User: My target is the heme-degrading monooxygenase HmoB, and my binder is a nanobody.

Target: MLSQISFTFGSMPVLLEIIKKHPDRDFRLLQATGDNSKLALFDLSGKPTIFNSPITLETLYSVGNDKFKGILHFESFELGTEDKNLLRKQAKIALDSADHSKMTTGYMFSRPDQTNATILITTWTNAVAIDDWTSSTDFAPLAGYMDHSPRSVYYYEDYRPAE

Starting binder: QVQLVESGGGVVQTGDSLMLSCTVSGHTLSIKDLGWFRQTPRKQREFVAAIRSVDGSTIYGNSVKGRFTVSRDNAKNMVYLRMNSLKPEDTAVYFCAVILIYDDNPEHYVMVLYWGQGTQVTVSS

The predicted pose of the binder on its target:
């Protein structure tokens, strides 16, 4: 289990230069499925970040392996404290109940700089499996936090390996 | 390193207009969605407005819709918030942010990546 990871966004030339300069790091270079110009570089090395502008994630819970390979499903919730605590309990159940032959990596994180944020990162063998999981009864309690409210911020996106 | 610096805040009267600016440095603005949030001392930060990188489309919180306009200048690495018909309820620290936006209803589908330092706007009655 990784205790912390970091990532950053950037242009392809900038991110490739970071990779080249740090051959000792375990990186994932990813591209948003809906926007080819949206590129993310994840550092999974378990070392202090070398990014100039990291988004740092601290692990709360994990299932599966630590490889972060496949189609990456990214979800972010920012809720008030009571709803955050309930969401984290429900997210643990949703991660546990997934088909782990298809969800290869599953992590729940906090953000130290945004204490009410909860991040789910899951990686999958195929996109259909993501839809099956997000439509499942064990995921359904999380769907209630995806509503449209000025005080409830929610984001998701799928990423695939760049190249 | 991504840094956001807001400017243009100040004290104005009810009904006045004000324009906030935010200089974004570190990474190219063209690949990032940008937003404005505001904070009073006793409330959570409130979403104000956002502008998408992909098509320049704009999103507004219900309390400011029709009064505020967000725009961007990628060549200058700047984002702007024009605030018209200001009310005492608009008094807050305003923050520029680099954000992620997803979907057709973006008011709720936002994640903040980086925050600015904030600029104070005070609207006198």
């Amino acid at each position: 289990m990784l205790s912390q990871i970091s990532f950053t966004f950037g242009s392809m030339p900038v991110l490739l230069e970071i990779i080249k300069k740090h051959p000792d790091r375990d990186f994932r270079l990813l591209q948003a499925t809906g926007d080819n110009s949206k590129l993310a570089l994840f550092d999974l090395s378990g070392k202090p970040t070398i990014f100039n502008s990291p988004i740092t994630l601290e692990t709360l819970y994990s299932v599966g392996n630590d490889k972060f390979k496949g189609i990456l499903h990214f979800e972010s919730f920012e809720l008030g404290t009571e709803d955050k605590n309930l969401l984290r309990k429900q997210a643990k159940i949703a991660l546990d109940s997934a088909d782990h032959s298809k969800m290869t990596t599953g992590y729940m994180f906090s953000r130290p700089d945004q204490t009410n944020a909860t991040i789910l990162i899951t990686t999958w063998t195929n996109a259909v499996a993501i839809d099956d999981w997000t439509s499942s009864t064990d995921f359904a309690p999380l769907a209630g936090y995806m509503d449209h409210s000025p005080r409830s911020v929610y984001y998701y996106e799928d990423y695939r390996p760049a190249e | 390193q991504v840094q956001l610096v807001e400017s243009g805040g100040g004290v104005v009267q009810t009904g006045d207009s004000l324009m906030l600016s935010c200089t974004v440095s570190g990474h190219t603005l063209s690949i990032k969605d940008l937003g404005w949030f505001r904070q009073t001392p006793r409330k959570q930060r409130e979403f104000v407005a956002a502008i998408r990188s992909v098509d320049g489309s704009t999103i507004y919180g219900n309390s400011v819709k029709g009064r505020f306009t967000v725009s961007r200048d990628n060549a200058k690495n700047m984002v702007y918030l024009r605030m018209n018909s200001l009310k005492p309820e608009d008094t807050a620290v305003y923050f520029c942010a680099v954000i992620l936006i997803y979907d057709d209803n973006p008011e709720h589908y936002v994640m903040v990546l980086y925050w600015g330092q904030g600029t104070q706007v005070t609207v006198s009655s």

Where does the binder sit?

Reply: It lies across several target strands and their neighbouring loops, including target Phe9, Ile55, Phe74 and Tyr154 to Tyr156. Its CDR3 loop makes most of the contacts. Numbering is sequential along each chain and follows no antibody scheme. All structures and binding effects here are computed, not measured.

User: Binder Val110 in CDR3 makes a backbone-to-backbone hydrogen bond with target Tyr154. After V110I, does binding go down?

Reply: No, it is predicted to go up, and this design becomes the reference, the best so far and the base for further substitutions. Ile110 keeps the same bond, so the contacts don't explain the gain. Isoleucine may help by adding nonpolar surface while still suiting an extended backbone.

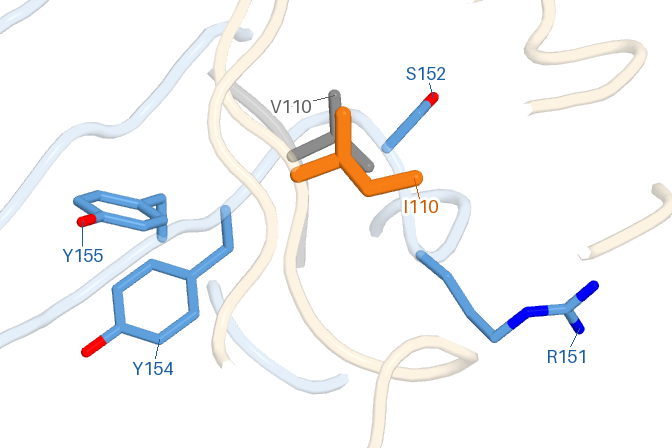
V110I near target Tyr154 and Tyr155, with the old side chain gray, the new one orange and target residues blue. Dashes in these pictures mark polar contacts in a single prediction; the text follows the consensus of the predictions, so the two can differ.

User: Binder Tyr102 in CDR3 rests against target Tyr155 and Tyr156, hydrogen-bonding to the latter. Would Y102K improve on the reference?

Reply: Yes, an improvement is predicted, and Y102K is carried forward. Lys102 gives up the hydrogen bond but still touches both rings and forms a salt bridge with target Glu157. Lysine probably fits because its hydrocarbon stem can lie along aromatic rings while its charged tip reaches the acid.

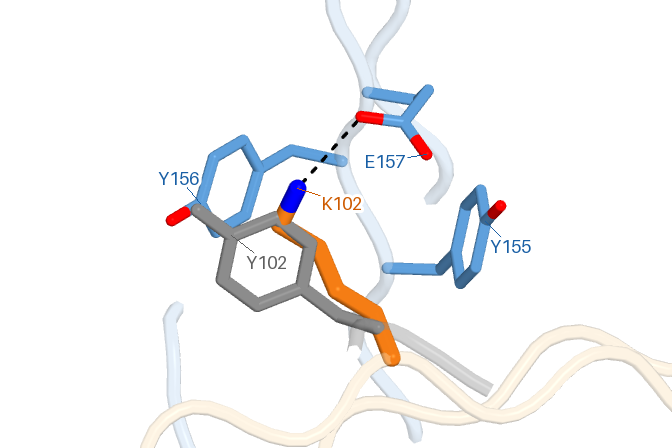
Y102K beside target Tyr155, Tyr156 and Glu157.

User: I'm thinking about E107R/V112P in CDR3. Binder Glu107 hydrogen-bonds to target His148, and the backbone of binder Val112 to target Arg111 and Gln114. Worth it?

Reply: Probably, yes. A gain in binding is predicted, and both substitutions join the reference. Arg107 forms a salt bridge with target Asp147, while Pro112 keeps only the bond to target Arg111. In CDR1, binder Ser30 and Ile31 gain contacts with target Gly10 and Phe9. The charge pair or a stiffer loop could be responsible, but their effects can't be separated.

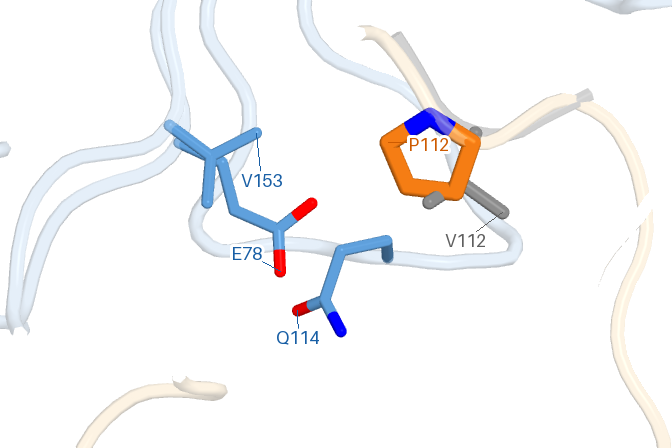
V112P with target Glu78, Gln114 and Val153.

User: Binder Met111 in CDR3 nestles against target Phe74, Ser76 and Tyr155. Does binding drop with M111R?

Reply: Yes, predicted binding drops sharply, so the reference stands. The design has no reliable placement on the target, leaving no new contacts to describe. A charged group is probably poorly tolerated in this largely aromatic spot.

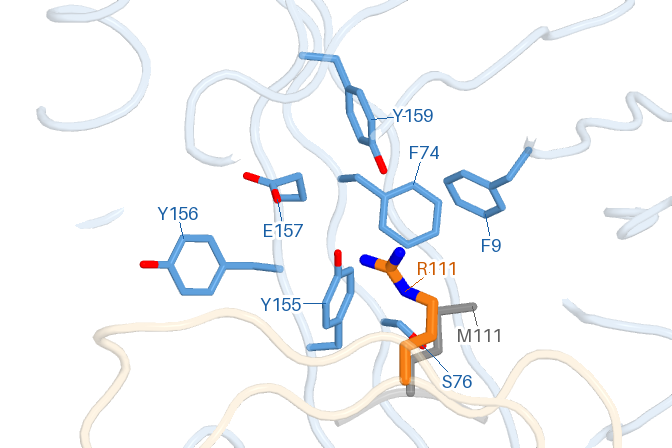
M111R laid onto the reference's pose, near target Phe9, Phe74, Ser76 and Tyr155.

User: Binder Asp104 in CDR3 hydrogen-bonds to target Tyr156. Would swapping the reference for the D104Y design be an improvement?

Reply: No, it's predicted to be a lateral change, and Asp104 stays. Tyr104 only grazes target Tyr156, which suggests that the hydrogen bond contributes little.

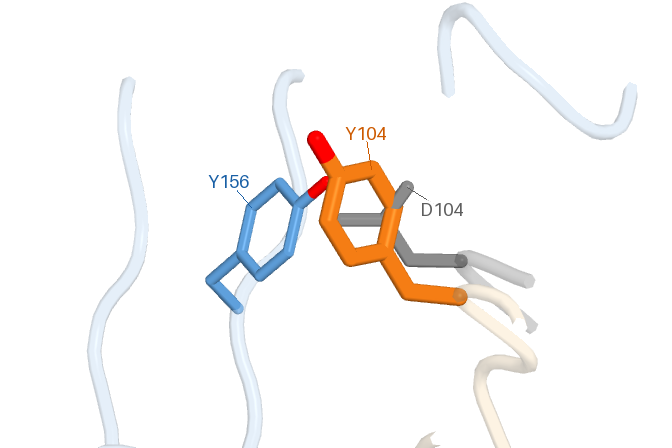
D104Y next to target Tyr156.

User: Is H108Y/Y114N worth making in CDR3? Binder His108 has no stable target contact. Binder Tyr114 leans on target Ser53 and Ile55 and hydrogen-bonds to that serine's backbone.

Reply: Probably not; binding is predicted to fall steeply, and neither is kept. Tyr108 reaches target His148, but Asn114 has no lasting contact, and the CDR1 contacts with target Phe9 and Gly10 disappear. Losing the ring at 114 is a plausible cause, though this pair alone can't establish that.

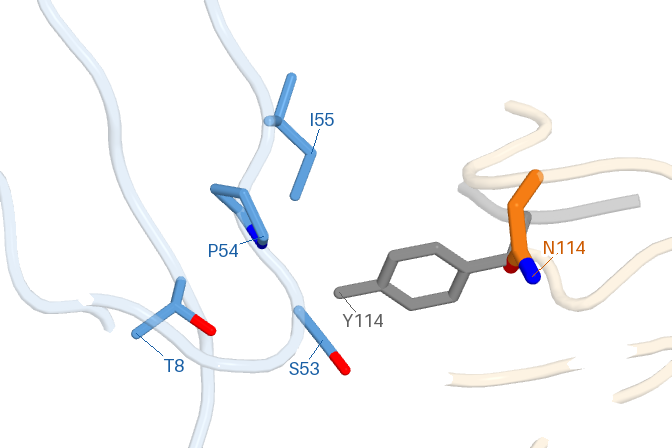
Y114N near target Ser53, Pro54 and Ile55.

User: Binder Leu100 in CDR3 sits against target Phe9, Lys38 and Tyr155. After L100F, does binding weaken?

Reply: Yes, it is predicted to weaken greatly, so Leu100 stays. Phe100 touches the same residues, but binder Ser30 loses its hydrogen bond to target Gly10, and the binder's framework residues Phe37 and Trp115 lose contact with target Val153 and Arg111, respectively. The bulkier ring may nudge the whole binder out of position.

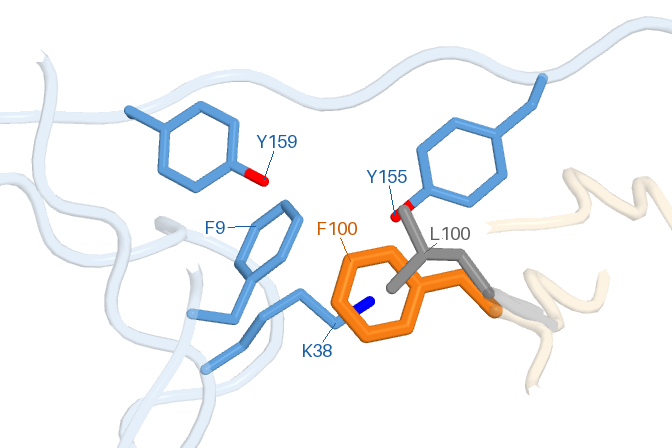
L100F among target Phe9, Lys38 and Tyr155.

User: Given that binder His108 has no steady partner on the target, would H108T improve the reference?

Reply: No, the prediction is a sideways move, and the reference is unchanged. Thr108 finds no steady partner either, so this side chain seems to matter little.

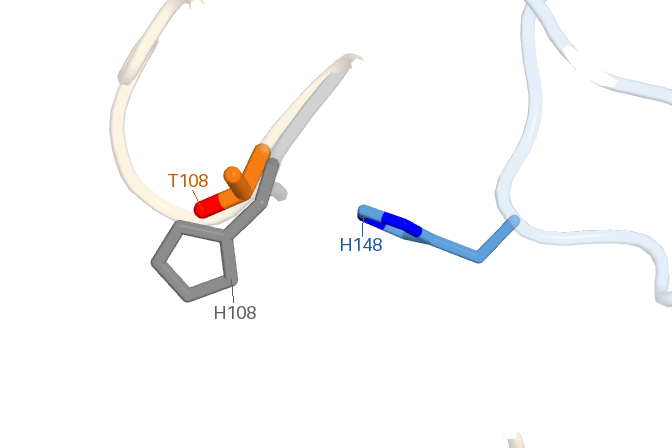
H108T near target His148.

User: I'm considering R107L/Y109M in CDR3. Binder Arg107 pairs with target Asp147, and binder Tyr109 lies against target Tyr154 and Tyr156. Worth it?

Reply: Probably not; binding is expected to fall, and the pair is dropped. Leu107 touches target His148 in place of the salt bridge, while Met109 contacts target Tyr154, Tyr155 and Tyr156. The lost charge pair may be the cost, but either substitution could contribute.

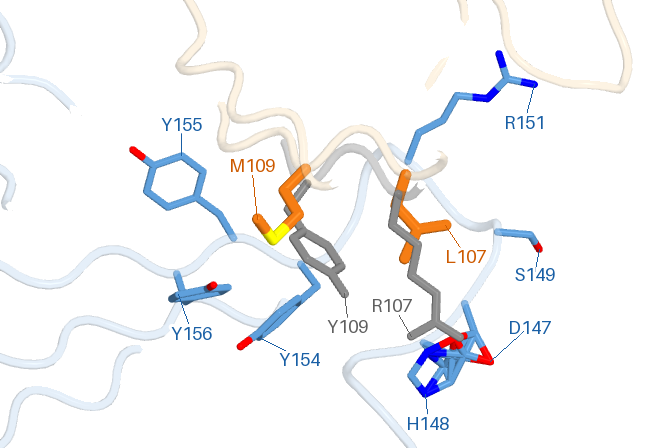
R107L/Y109M with target Asp147, His148 and Tyr154 to Tyr156.

User: Binder Leu113 in CDR3 presses on target Phe9 and Ile55, and its backbone hydrogen-bonds to target Arg111. Does L113F lower binding?

Reply: Yes, computed binding goes far down, and the reference keeps leucine. Phe113 still meets both nonpolar residues, but the backbone bond is lost, as are the CDR1 contacts with target Phe9 and Gly10. The ring is probably too large to fit without shifting the backbone.

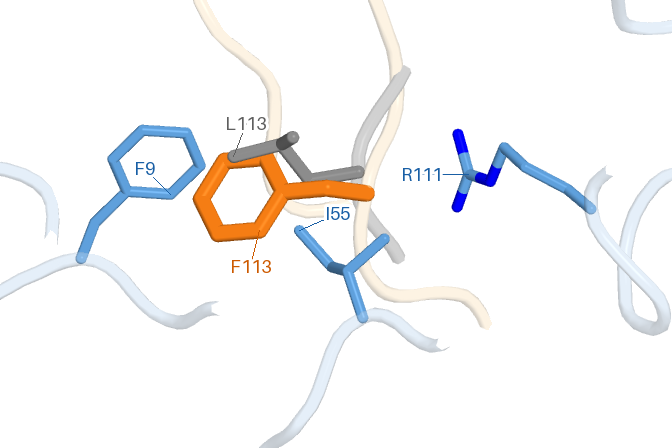
L113F beside target Phe9, Ile55 and Arg111.

User: Binder Leu100 contacts target Phe9, Lys38 and Tyr155, and binder Tyr114 contacts target Ser53 and Ile55. Would the L100S/Y114S design beat the reference?

Reply: No, a large setback is predicted, so neither is adopted. Ser100 still touches target Phe9 and Tyr155 and hydrogen-bonds to the latter, but leaves target Lys38. Ser114 holds no stable contact. Both substitutions remove nonpolar surface, which likely matters, though the share of each is unknown.

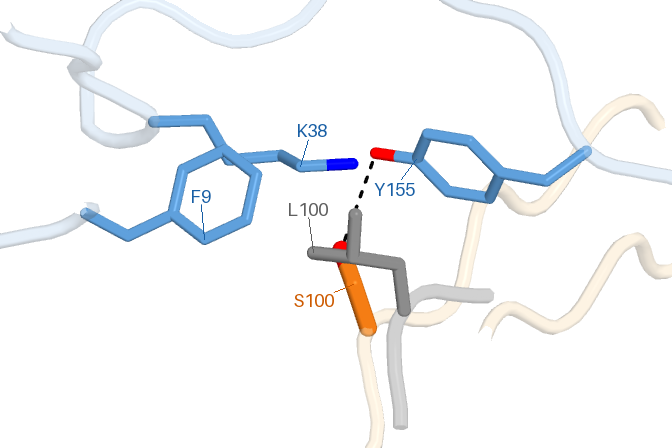
L100S among target Phe9, Lys38 and Tyr155.

User: What about L113T, at the binder leucine that touches target Phe9 and Ile55 and bonds to target Arg111? Worth trying?

Reply: Probably not; modelled binding falls heavily, and the reference holds. Thr113 retains the backbone bond and target Ile55 but no longer reaches target Phe9. Binder Trp115 also loses contact with target Arg111 and Asp113. With threonine apparently too small or polar and phenylalanine too bulky, this spot seems to select for leucine's shape.

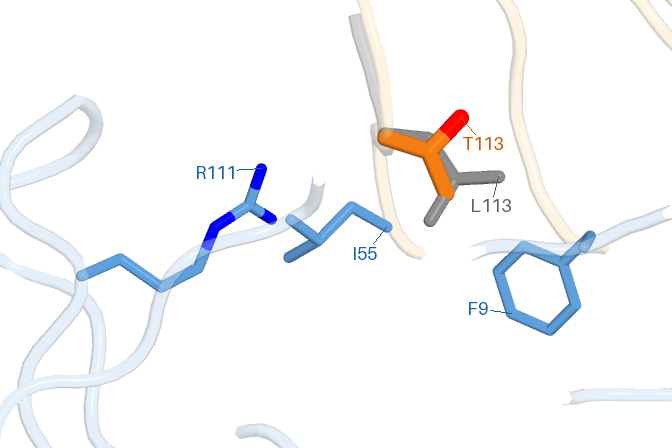
L113T beside target Phe9, Ile55 and Arg111.

User: Binder Ile110 pairs its backbone with that of target Tyr154. After I110N, does binding go down?

Reply: Yes, it is predicted to go down, so Ile110 remains. Asn110 keeps the bond, while contacts elsewhere shift, including the loss of binder Phe37 against target Val153. Since valine, isoleucine and asparagine all make this bond, the difference probably lies in nonpolar bulk and preference for an extended backbone.

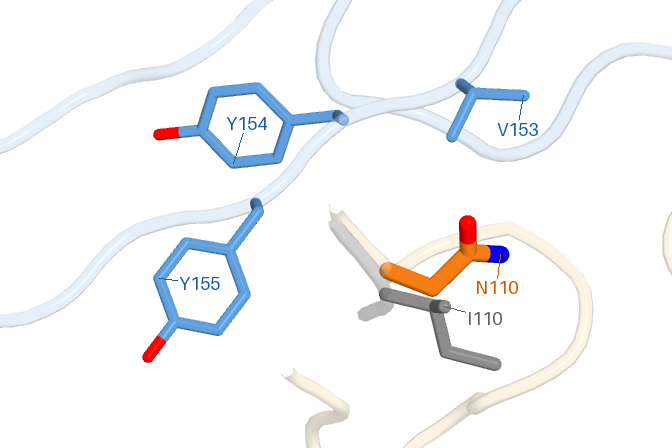
I110N near target Val153, Tyr154 and Tyr155.

User: Would H108Y alone, replacing the binder histidine that lacks a stable contact, improve the reference?

Reply: No, it's a lateral change in the predictions and isn't kept. Tyr108 touches and hydrogen-bonds to target His148, while binder Asp104 loses its bond to target Tyr156. Because H108Y is neutral by itself, Y114N is the likely cause of the large loss with H108Y/Y114N.

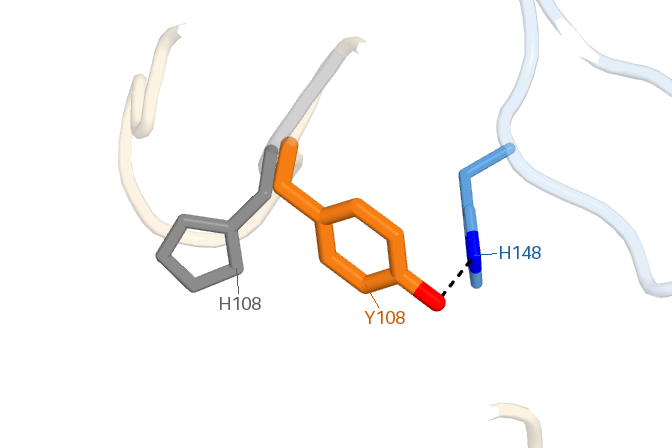
H108Y next to target His148.

User: I'm thinking about Y109R, where the binder tyrosine rests on target Tyr154 and Tyr156. Worth it?

Reply: Not for binding; no change is expected, and Tyr109 stays. Arg109 lies along target Tyr154 to Tyr156, forms a salt bridge with target Asp147 and hydrogen-bonds to the backbone of target Met146. These gains may be offset by the cost of taking a charge out of water, or by contacts lost at binder Phe37 and Asp104.

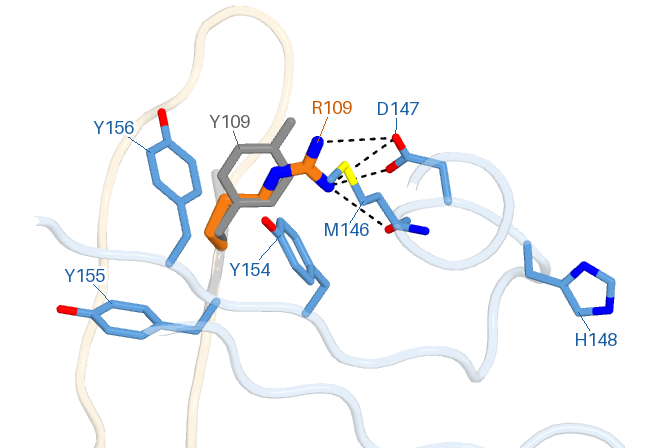
Y109R with target Met146, Asp147 and Tyr154 to Tyr156.

User: Which design is best overall?

Reply: The one carrying Y102K/E107R/V110I/V112P. It is predicted to bind far better than the starting binder, and its interface is modelled with confidence.

Final binder: QVQLVESGGGVVQTGDSLMLSCTVSGHTLSIKDLGWFRQTPRKQREFVAAIRSVDGSTIYGNSVKGRFTVSRDNAKNMVYLRMNSLKPEDTAVYFCAVILIKDDNPRHYIMPLYWGQGTQVTVSS

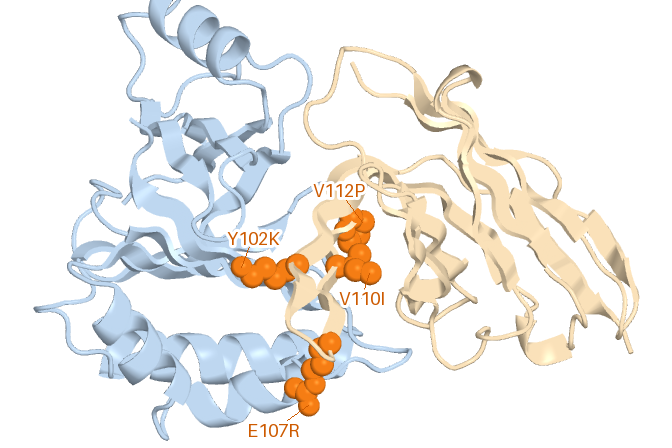
The whole final complex, with the target pale blue, the binder pale orange and side chains that differ from the start as orange spheres.

User: What does this target want from a binder?

Reply: The predictions favor a closely fitted, largely nonpolar CDR3. That means binder Leu100 against target Phe9 and Tyr155, binder Met111 against target Phe74 and Tyr155, binder Leu113 against target Phe9 and Ile55, and probably binder Tyr114 over target Ser53 and Ile55. At binder position 110, they prefer isoleucine to valine or asparagine.

Around that core, they favor binder Lys102 reaching target Glu157, and binder Arg107 reaching target Asp147, although Arg107 shows a gain only together with Pro112. Binder positions 104, 108 and 109 tolerate the single substitutions tried, but extra contacts there bring no predicted benefit.

They argue against phenylalanine at binder positions 100 and 113, arginine at 111, and small polar side chains at 113 and probably at 114.